The target was the glutaredoxin domain of Glutaredoxin-C10 from Arabidopsis thaliana, and the binder was an antibody Fv. Residues are numbered sequentially along each chain, not by an antibody scheme.

Target sequence: ESKIGRLISEHPVIIFTRFSSCCMCHVMKKLLSTVGVHPTVIEIDDGEIAYLAVEAAPVLFIGGTCVGGFESLVALHLSGQLIPRLVEVGALW

Starting design: VH: QITLKESGPTLVKPTQTLTLTCTFSGFSLSELGVAVSWIRQPPGKALEWLASIDGRDHKWYNPSLKSRLTVTKDTSKNQVVLTMTNMDPVDTATYYCARVIRRIFGYWGQGTLVTVSS VL: DIQMTQSPSSLSTSVGDRVTITCRASQDIDDDLAWYQQKPGKAPKLLIYDADKLQSGVASRFSGSGSGTDFTFTISSLQPEDVATYFCQQSETNSLTFGQGTKLEIK

Predicted structure:
Amino acid sequence: ESKIGRLISEHPVIIFTRFSSCCMCHVMKKLLSTVGVHPTVIEIDDGEIAYLAVEAAPVLFIGGTCVGGFESLVALHLSGQLIPRLVEVGALW
Amino acid sequence: QITLKESGPTLVKPTQTLTLTCTFSGFSLSELGVAVSWIRQPPGKALEWLASIDGRDHKWYNPSLKSRLTVTKDTSKNQVVLTMTNMDPVDTATYYCARVIRRIFGYWGQGTLVTVSS
Amino acid sequence: DIQMTQSPSSLSTSVGDRVTITCRASQDIDDDLAWYQQKPGKAPKLLIYDADKLQSGVASRFSGSGSGTDFTFTISSLQPEDVATYFCQQSETNSLTFGQGTKLEIK
């Protein structure tokens, strides 16, 4: 069992980032806040990024599934799939 | 037509456990984004949200009362059940169940007054 | 928990008057605010959601405005059937809270 795997399973909406102060992390948090969701934000290092098998931080997971970065989050929202996903995992009701 | 109705005892003694059932029709908890909530209102006072449950068995509780509350459901019977332990006279209130979408209570039951006294 | 404070606590006015009730949140809730009407002995009825959106079947004399922490509920011309207690409710977080209510009466 990895620390990162446990965090993904324990938190319905979680963002992994190199720096919590980064611009992209902030705008992702803001978009989620606008729909009524406040994600867990975890700072991670290069080894932890490699474990996640993601190309870059920040990266968002919803219900254990990788969504991706800000562009992916925006695409999910504009397609109308963000809110149903958040409801499905119990982050929004 | 959406309806909800609360049922259960109207008189409870201090320290006893209250069990209330909400029976509803015109919708199903199997619908995504739909939840049922319990809200109470002491006579002449503000509404207080207690608990909510959705069809995927996600549950939300008022943090100040969480240790005393349990909410469960039976989707096939269109029922939601609230259990509240260690009742006290200050818990005397009208208890409502309501249909909830996006944290907004659009449809309410008529409410049931529960009196807690010796 | 987000505290919701309404003012005034009670209000007495005349038929035809404009009624204004305010609701203040203890922290920013964007536009995630609802208004309910409750007549004596009845369950609350949803009037306004998302601060300014009128619920289906609700009379157009009811309106809402505001964002952030300060919100206003307005009845443009008071009718006899509007005698009730009015509550605000924040829907921003998973710990829902209500204002203490404003009792509206006719002189």

The site combined the target's C-terminal stretch, running from a helix at I83 through a loop to the terminal W93, with a neighbouring segment from S33 to H38. It offered aliphatic side chains, the acidic E88, accessible backbone groups and an indole ring. All structures and binding outcomes described here came from computation, and none was measured.

## Step 1: heavy-chain R103->G

With heavy-chain R103->G, the antibody was predicted to bind far more weakly than the starting design. This CDR-H3 arginine had lain against target W93, shared a backbone-to-backbone hydrogen bond with it, and also bonded to the backbone of target G36. The glycine variant could not be placed reliably on the target. Removing the side chain probably broke a bridge between the two segments of the site, and may have loosened the loop as well. The start remained the working design.

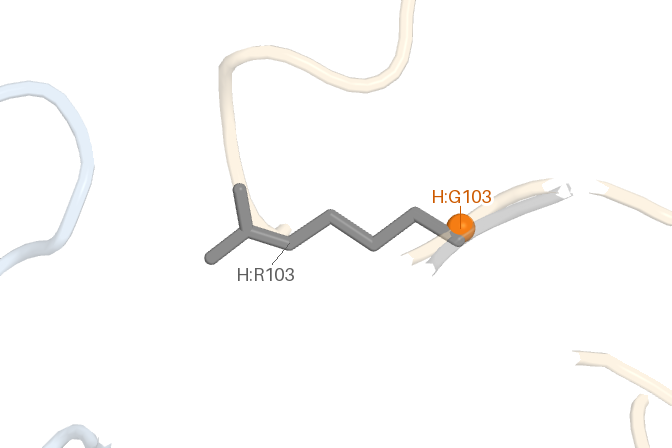
Heavy-chain R103->G is shown with the old binder laid onto the new pose, the old residue gray and the new orange; target residues, blue in close-ups, are too distant to appear. Here and below, any dashes link polar atoms that lie close in one sampled model; the discussion ignores those that don't recur across predictions.

## Step 2: heavy-chain W60->V

Heavy-chain W60->V was expected to hurt severely and was not kept. The CDR-H2 tryptophan had rested against target G90 and W93, whereas valine yielded no dependable pose. A short, branched side chain presumably could not replace the broad face of an indole.

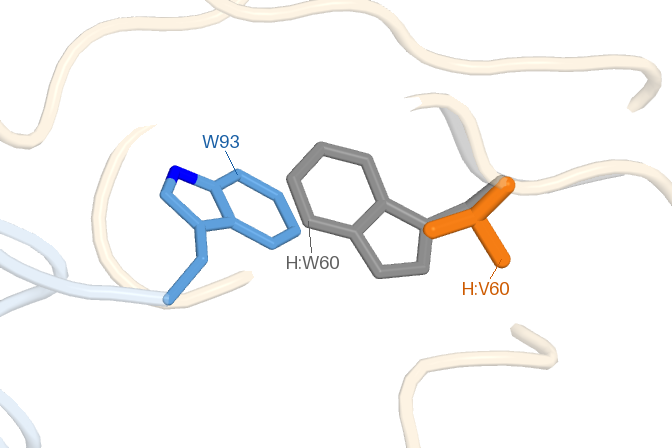
Heavy-chain W60->V appears beside target W93, with the old binder overlaid on the new pose.

## Step 3: heavy-chain R56->N

Heavy-chain R56->N was predicted to be harmful, though with some doubt. In CDR-H2, the arginine had leaned on target E88, and asparagine formed a hydrogen bond with that residue instead. The new bond may not have repaid the loss of a positive charge near a carboxylate. Arginine stayed.

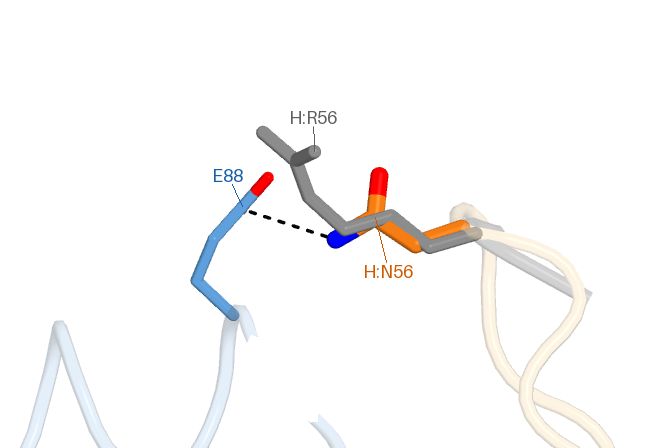
Heavy-chain R56->N is shown with target E88.

## Step 4: light-chain N94->Y

Light-chain N94->Y was predicted to be harmless but brought no gain. The CDR-L3 asparagine had touched target W93 and hydrogen-bonded to it. Tyrosine still touched W93, but now lay against target A91 too and bonded to its backbone.

The pose shifted, so that heavy-chain L32, for example, left target P84 and V87 for L92. Gains and losses apparently cancelled, and the working design was unchanged.

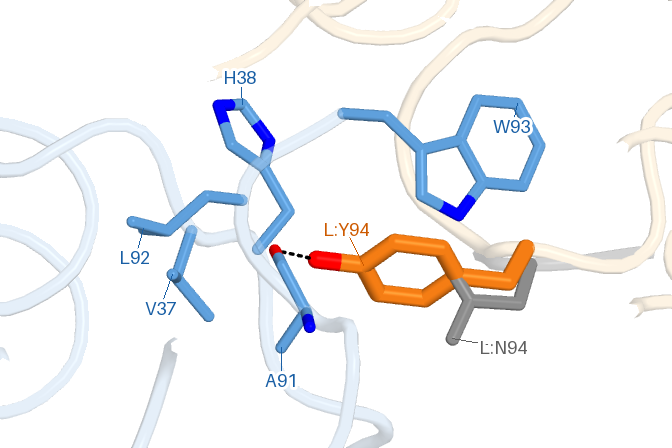
Light-chain N94->Y is shown among target V37, H38, A91, L92 and W93, with the old binder overlaid on the new pose.

## Step 5: heavy-chain L32->N

The heavy-chain L32->N variant was predicted to bind about as well as the working design and was not adopted. Leucine in CDR-H1 had covered target P84, V87 and E88, while asparagine only grazed V87. Elsewhere, heavy-chain R102 reached target I83 and light-chain N94 bonded to the backbone of target A91. Either these contacts compensated, or the leucine had contributed little.

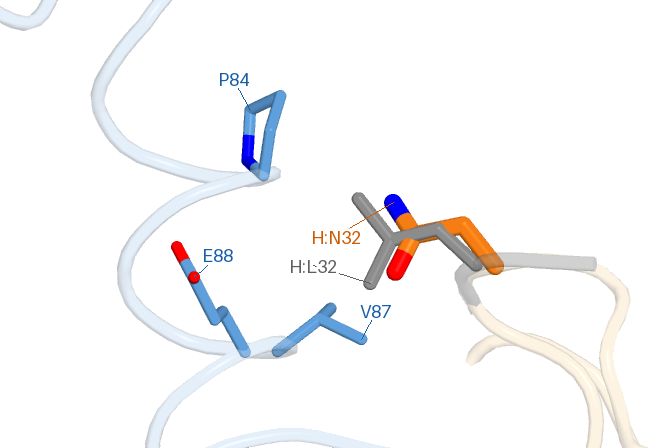
Heavy-chain L32->N is shown beside target P84, V87 and E88.

## Step 6: light-chain N94->D

Light-chain N94->D was expected to help, and it entered the working design. Aspartate, nearly identical in shape to asparagine, preserved both the hydrogen bond and the close contact with target W93. A carboxylate can be a stronger acceptor for an indole NH than an amide is, which may explain a benefit that neutral tyrosine had not given.

Changes elsewhere could also have contributed. Heavy-chain H58 met target E88, and heavy-chain R102 left target L92 to touch V35 and bond to the backbone of T34.

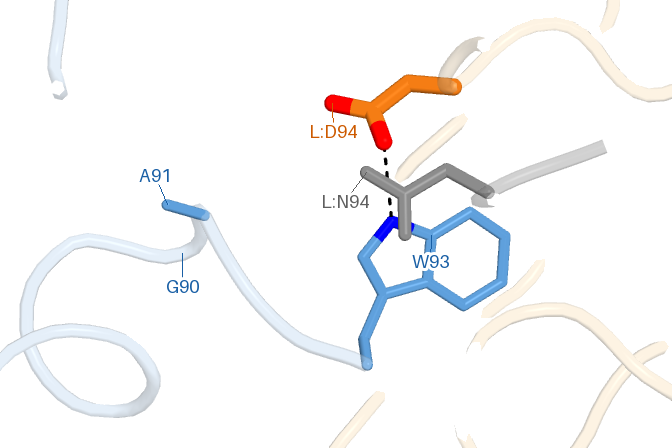
Light-chain N94->D is shown with target G90, A91 and W93.

## Step 7: heavy-chain H58->F

Heavy-chain H58->F was predicted to be very harmful and was discarded. In the working design, this CDR-H2 histidine lay along target E88, V89 and G90 and hydrogen-bonded to the E88 backbone. Phenylalanine covered the same residues but had no polar atom to make that bond, which suggested that ring packing alone was insufficient here.

The damage may have been partly indirect. Heavy-chain R102 lost its hold on target T34 and V35, and light-chain D32 lost its bond to target H38, although light-chain D30 gained a salt bridge with target K30.

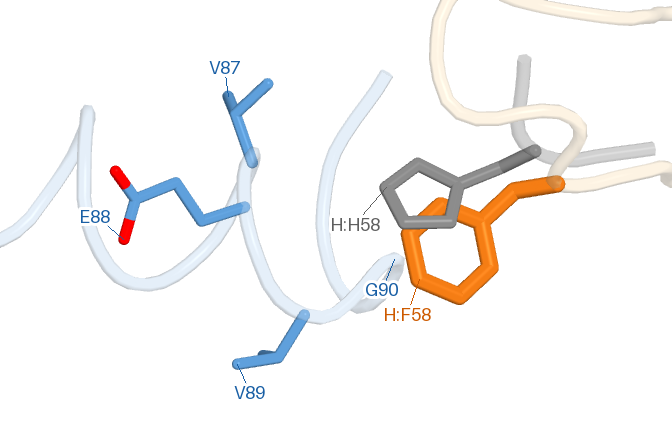
Heavy-chain H58->F appears alongside target V87, E88, V89 and G90.

## Step 8: heavy-chain W60->F

With heavy-chain W60->F, the antibody was predicted to bind worse, so tryptophan stayed. Phenylalanine maintained contact with target W93 but no longer reached G90, and a salt bridge between heavy-chain R56 and target E88 disappeared. The smaller ring seemed unable to span this part of the target loop.

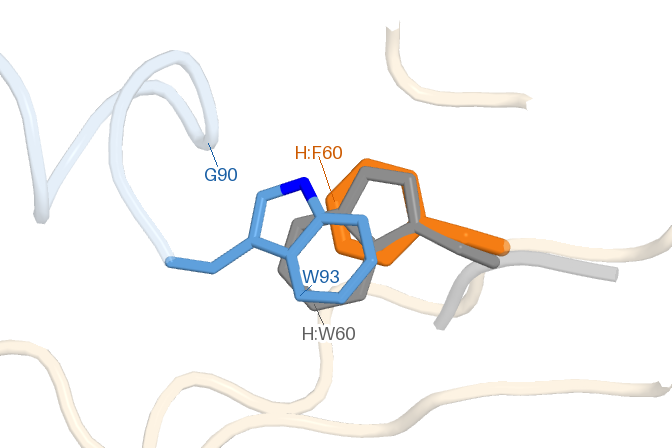
Heavy-chain W60->F is shown with target G90 and W93.

## Step 9: heavy-chain W60->R

Heavy-chain W60->R was expected to hurt greatly and was set aside. Where tryptophan had covered target G90 and W93, the arginine variant gave no trustworthy arrangement of the complex. Length was probably no substitute for a rigid, largely nonpolar surface, particularly when it brought a charge along.

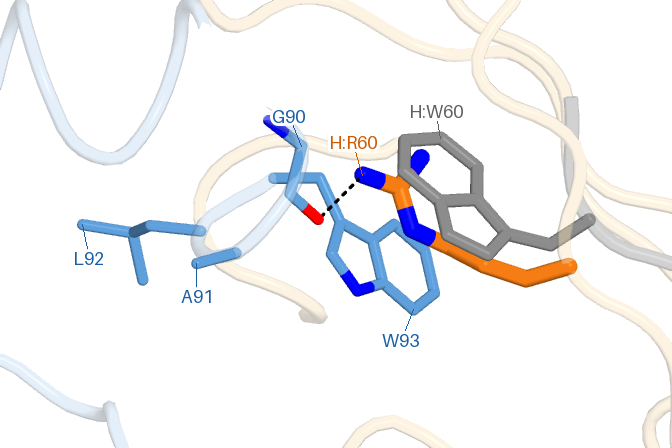
Heavy-chain W60->R is shown near target G90, A91, L92 and W93.

## Step 10: heavy-chain W60->Y/I101->E

The heavy-chain W60->Y/I101->E variant was predicted to bind more weakly, and neither mutation was kept. Tyrosine stayed against target W93 but exchanged the packing at G90 for a hydrogen bond to its backbone. In CDR-H3, glutamate only brushed W93, as isoleucine had.

Light-chain D30 gained polar contacts with target K30 and S33, while heavy-chain R102 lost target V35. The result agreed with the other replacements of heavy-chain W60, but the added negative charge could have shared the blame.

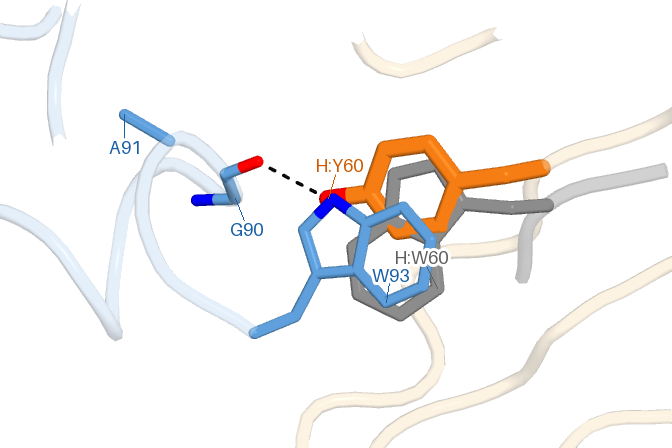
Heavy-chain W60->Y is shown with target G90, A91 and W93.

## Step 11: heavy-chain V100->T/I101->H

Heavy-chain V100->T/I101->H was predicted to be helpful, and both CDR-H3 mutations joined the working design. Threonine sat against target W93 as valine had, and histidine, like isoleucine, made only glancing contact with it. Elsewhere, heavy-chain L32 drew away from target P84. These contacts did not explain the gain, and neither mutation could be credited alone.

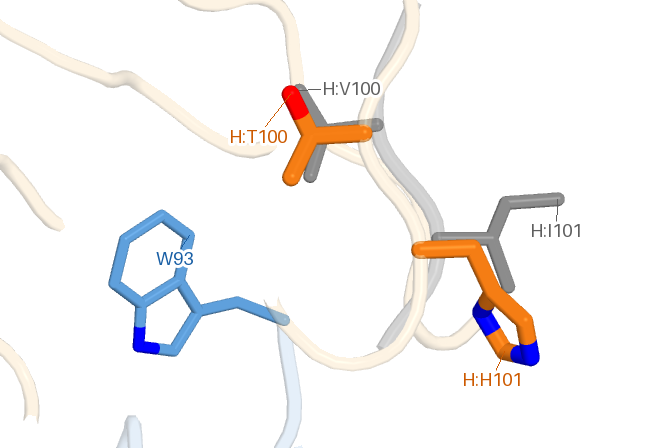
Heavy-chain V100->T/I101->H is shown beside target W93.

## Step 12: light-chain E92->Y

With light-chain E92->Y, the antibody was predicted to bind more tightly, and this variant became the working design. The CDR-L3 glutamate had both touched and hydrogen-bonded to target H38. Tyrosine kept the contact without the bond, and heavy-chain L32 regained target P84.

An aromatic ring may have suited the imidazole better while costing less to desolvate than a carboxylate. With light-chain D30 and D32 serving as polar partners for target H38, the glutamate's bond was plausibly dispensable.

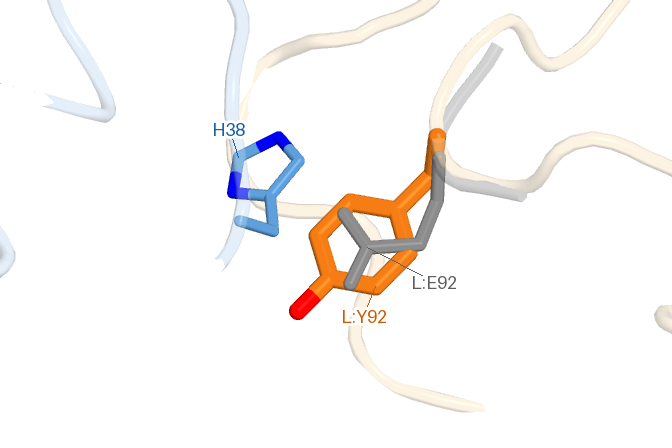
Light-chain E92->Y is shown with target H38.

## Step 13: heavy-chain W60->V in a new background

Heavy-chain W60->V, now made in the updated working design, was predicted to be harmful and was not retained. This time a pose was obtained, with valine touching target W93 but missing G90. Heavy-chain H58 moved its hydrogen bond from the backbone of target E88 to that of G90, and heavy-chain R56 lost its salt bridge with E88. The penalty was milder than in step 2, perhaps because the accumulated mutations steadied the rest of the interface.

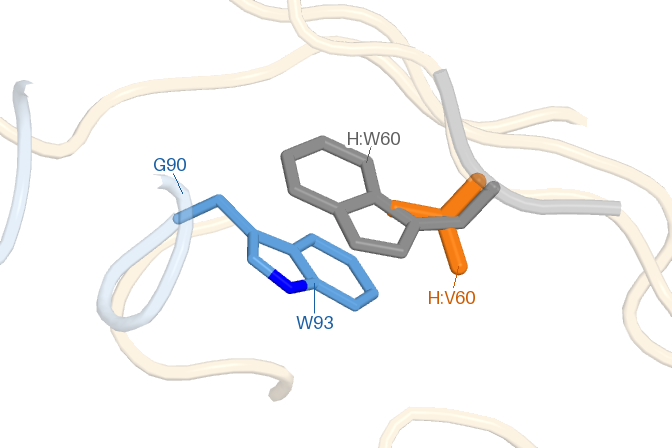
Heavy-chain W60->V appears with target G90 and W93.

## Step 14: heavy-chain G33->P/R56->N

Heavy-chain G33->P/R56->N was expected to hurt slightly and was left out. Glycine in CDR-H1 had only skimmed target V87, L92 and W93, whereas proline settled against V87. Asparagine gave up the arginine's salt bridge with target E88 and scarcely reached V87 or E88. Among other changes, heavy-chain A35 lost target W93, and heavy-chain R102 bonded to the backbone of target V35. The missing charge was a plausible cause, in keeping with step 3, but the proline's effect could not be separated.

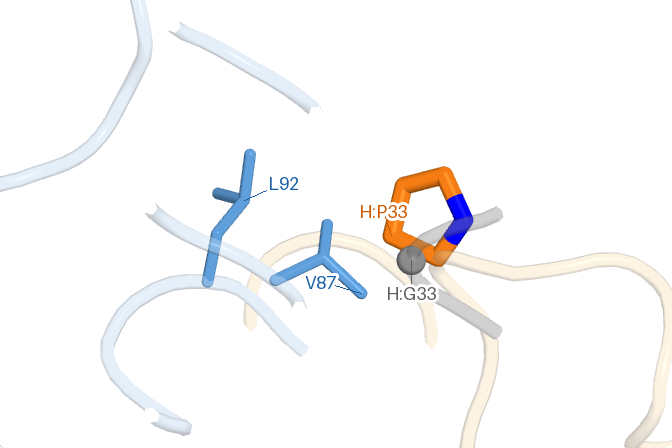
Heavy-chain G33->P is shown with target V87 and L92.

## The resulting design

The best design overall came from step 12. It carried heavy-chain V100->T/I101->H and light-chain E92->Y/N94->D, and was predicted to bind far better than the start, with a confidently modelled interface.

Final design: VH: QITLKESGPTLVKPTQTLTLTCTFSGFSLSELGVAVSWIRQPPGKALEWLASIDGRDHKWYNPSLKSRLTVTKDTSKNQVVLTMTNMDPVDTATYYCARTHRRIFGYWGQGTLVTVSS VL: DIQMTQSPSSLSTSVGDRVTITCRASQDIDDDLAWYQQKPGKAPKLLIYDADKLQSGVASRFSGSGSGTDFTFTISSLQPEDVATYFCQQSYTDSLTFGQGTKLEIK

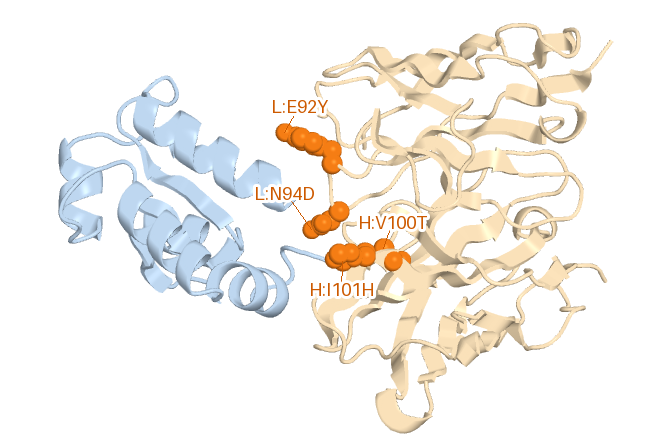
The whole final complex is shown with the target pale blue, the binder pale orange and the side chains that differ from the start as orange spheres.

## What the target wanted from a binder

The predictions favored enclosing target W93 while bonding to the nearby target backbone. On the heavy chain, this meant tryptophan at 60 to span target G90 and W93, a hydrogen-bonding histidine at 58, and arginine at 103 to link target W93 with G36. Threonine and histidine at heavy-chain 100 and 101 were favored as a pair, and arginine at 56, near target E88, more tentatively. On the light chain, the preferences were aspartate at 94 beside target W93 and an aromatic tyrosine at 92 against target H38.

Heavy-chain position 32 tolerated asparagine in place of leucine. The predictions argued against stripping the side chain from heavy-chain R103, putting a nonpolar ring in place of heavy-chain H58, or exchanging heavy-chain W60 for a smaller or charged residue.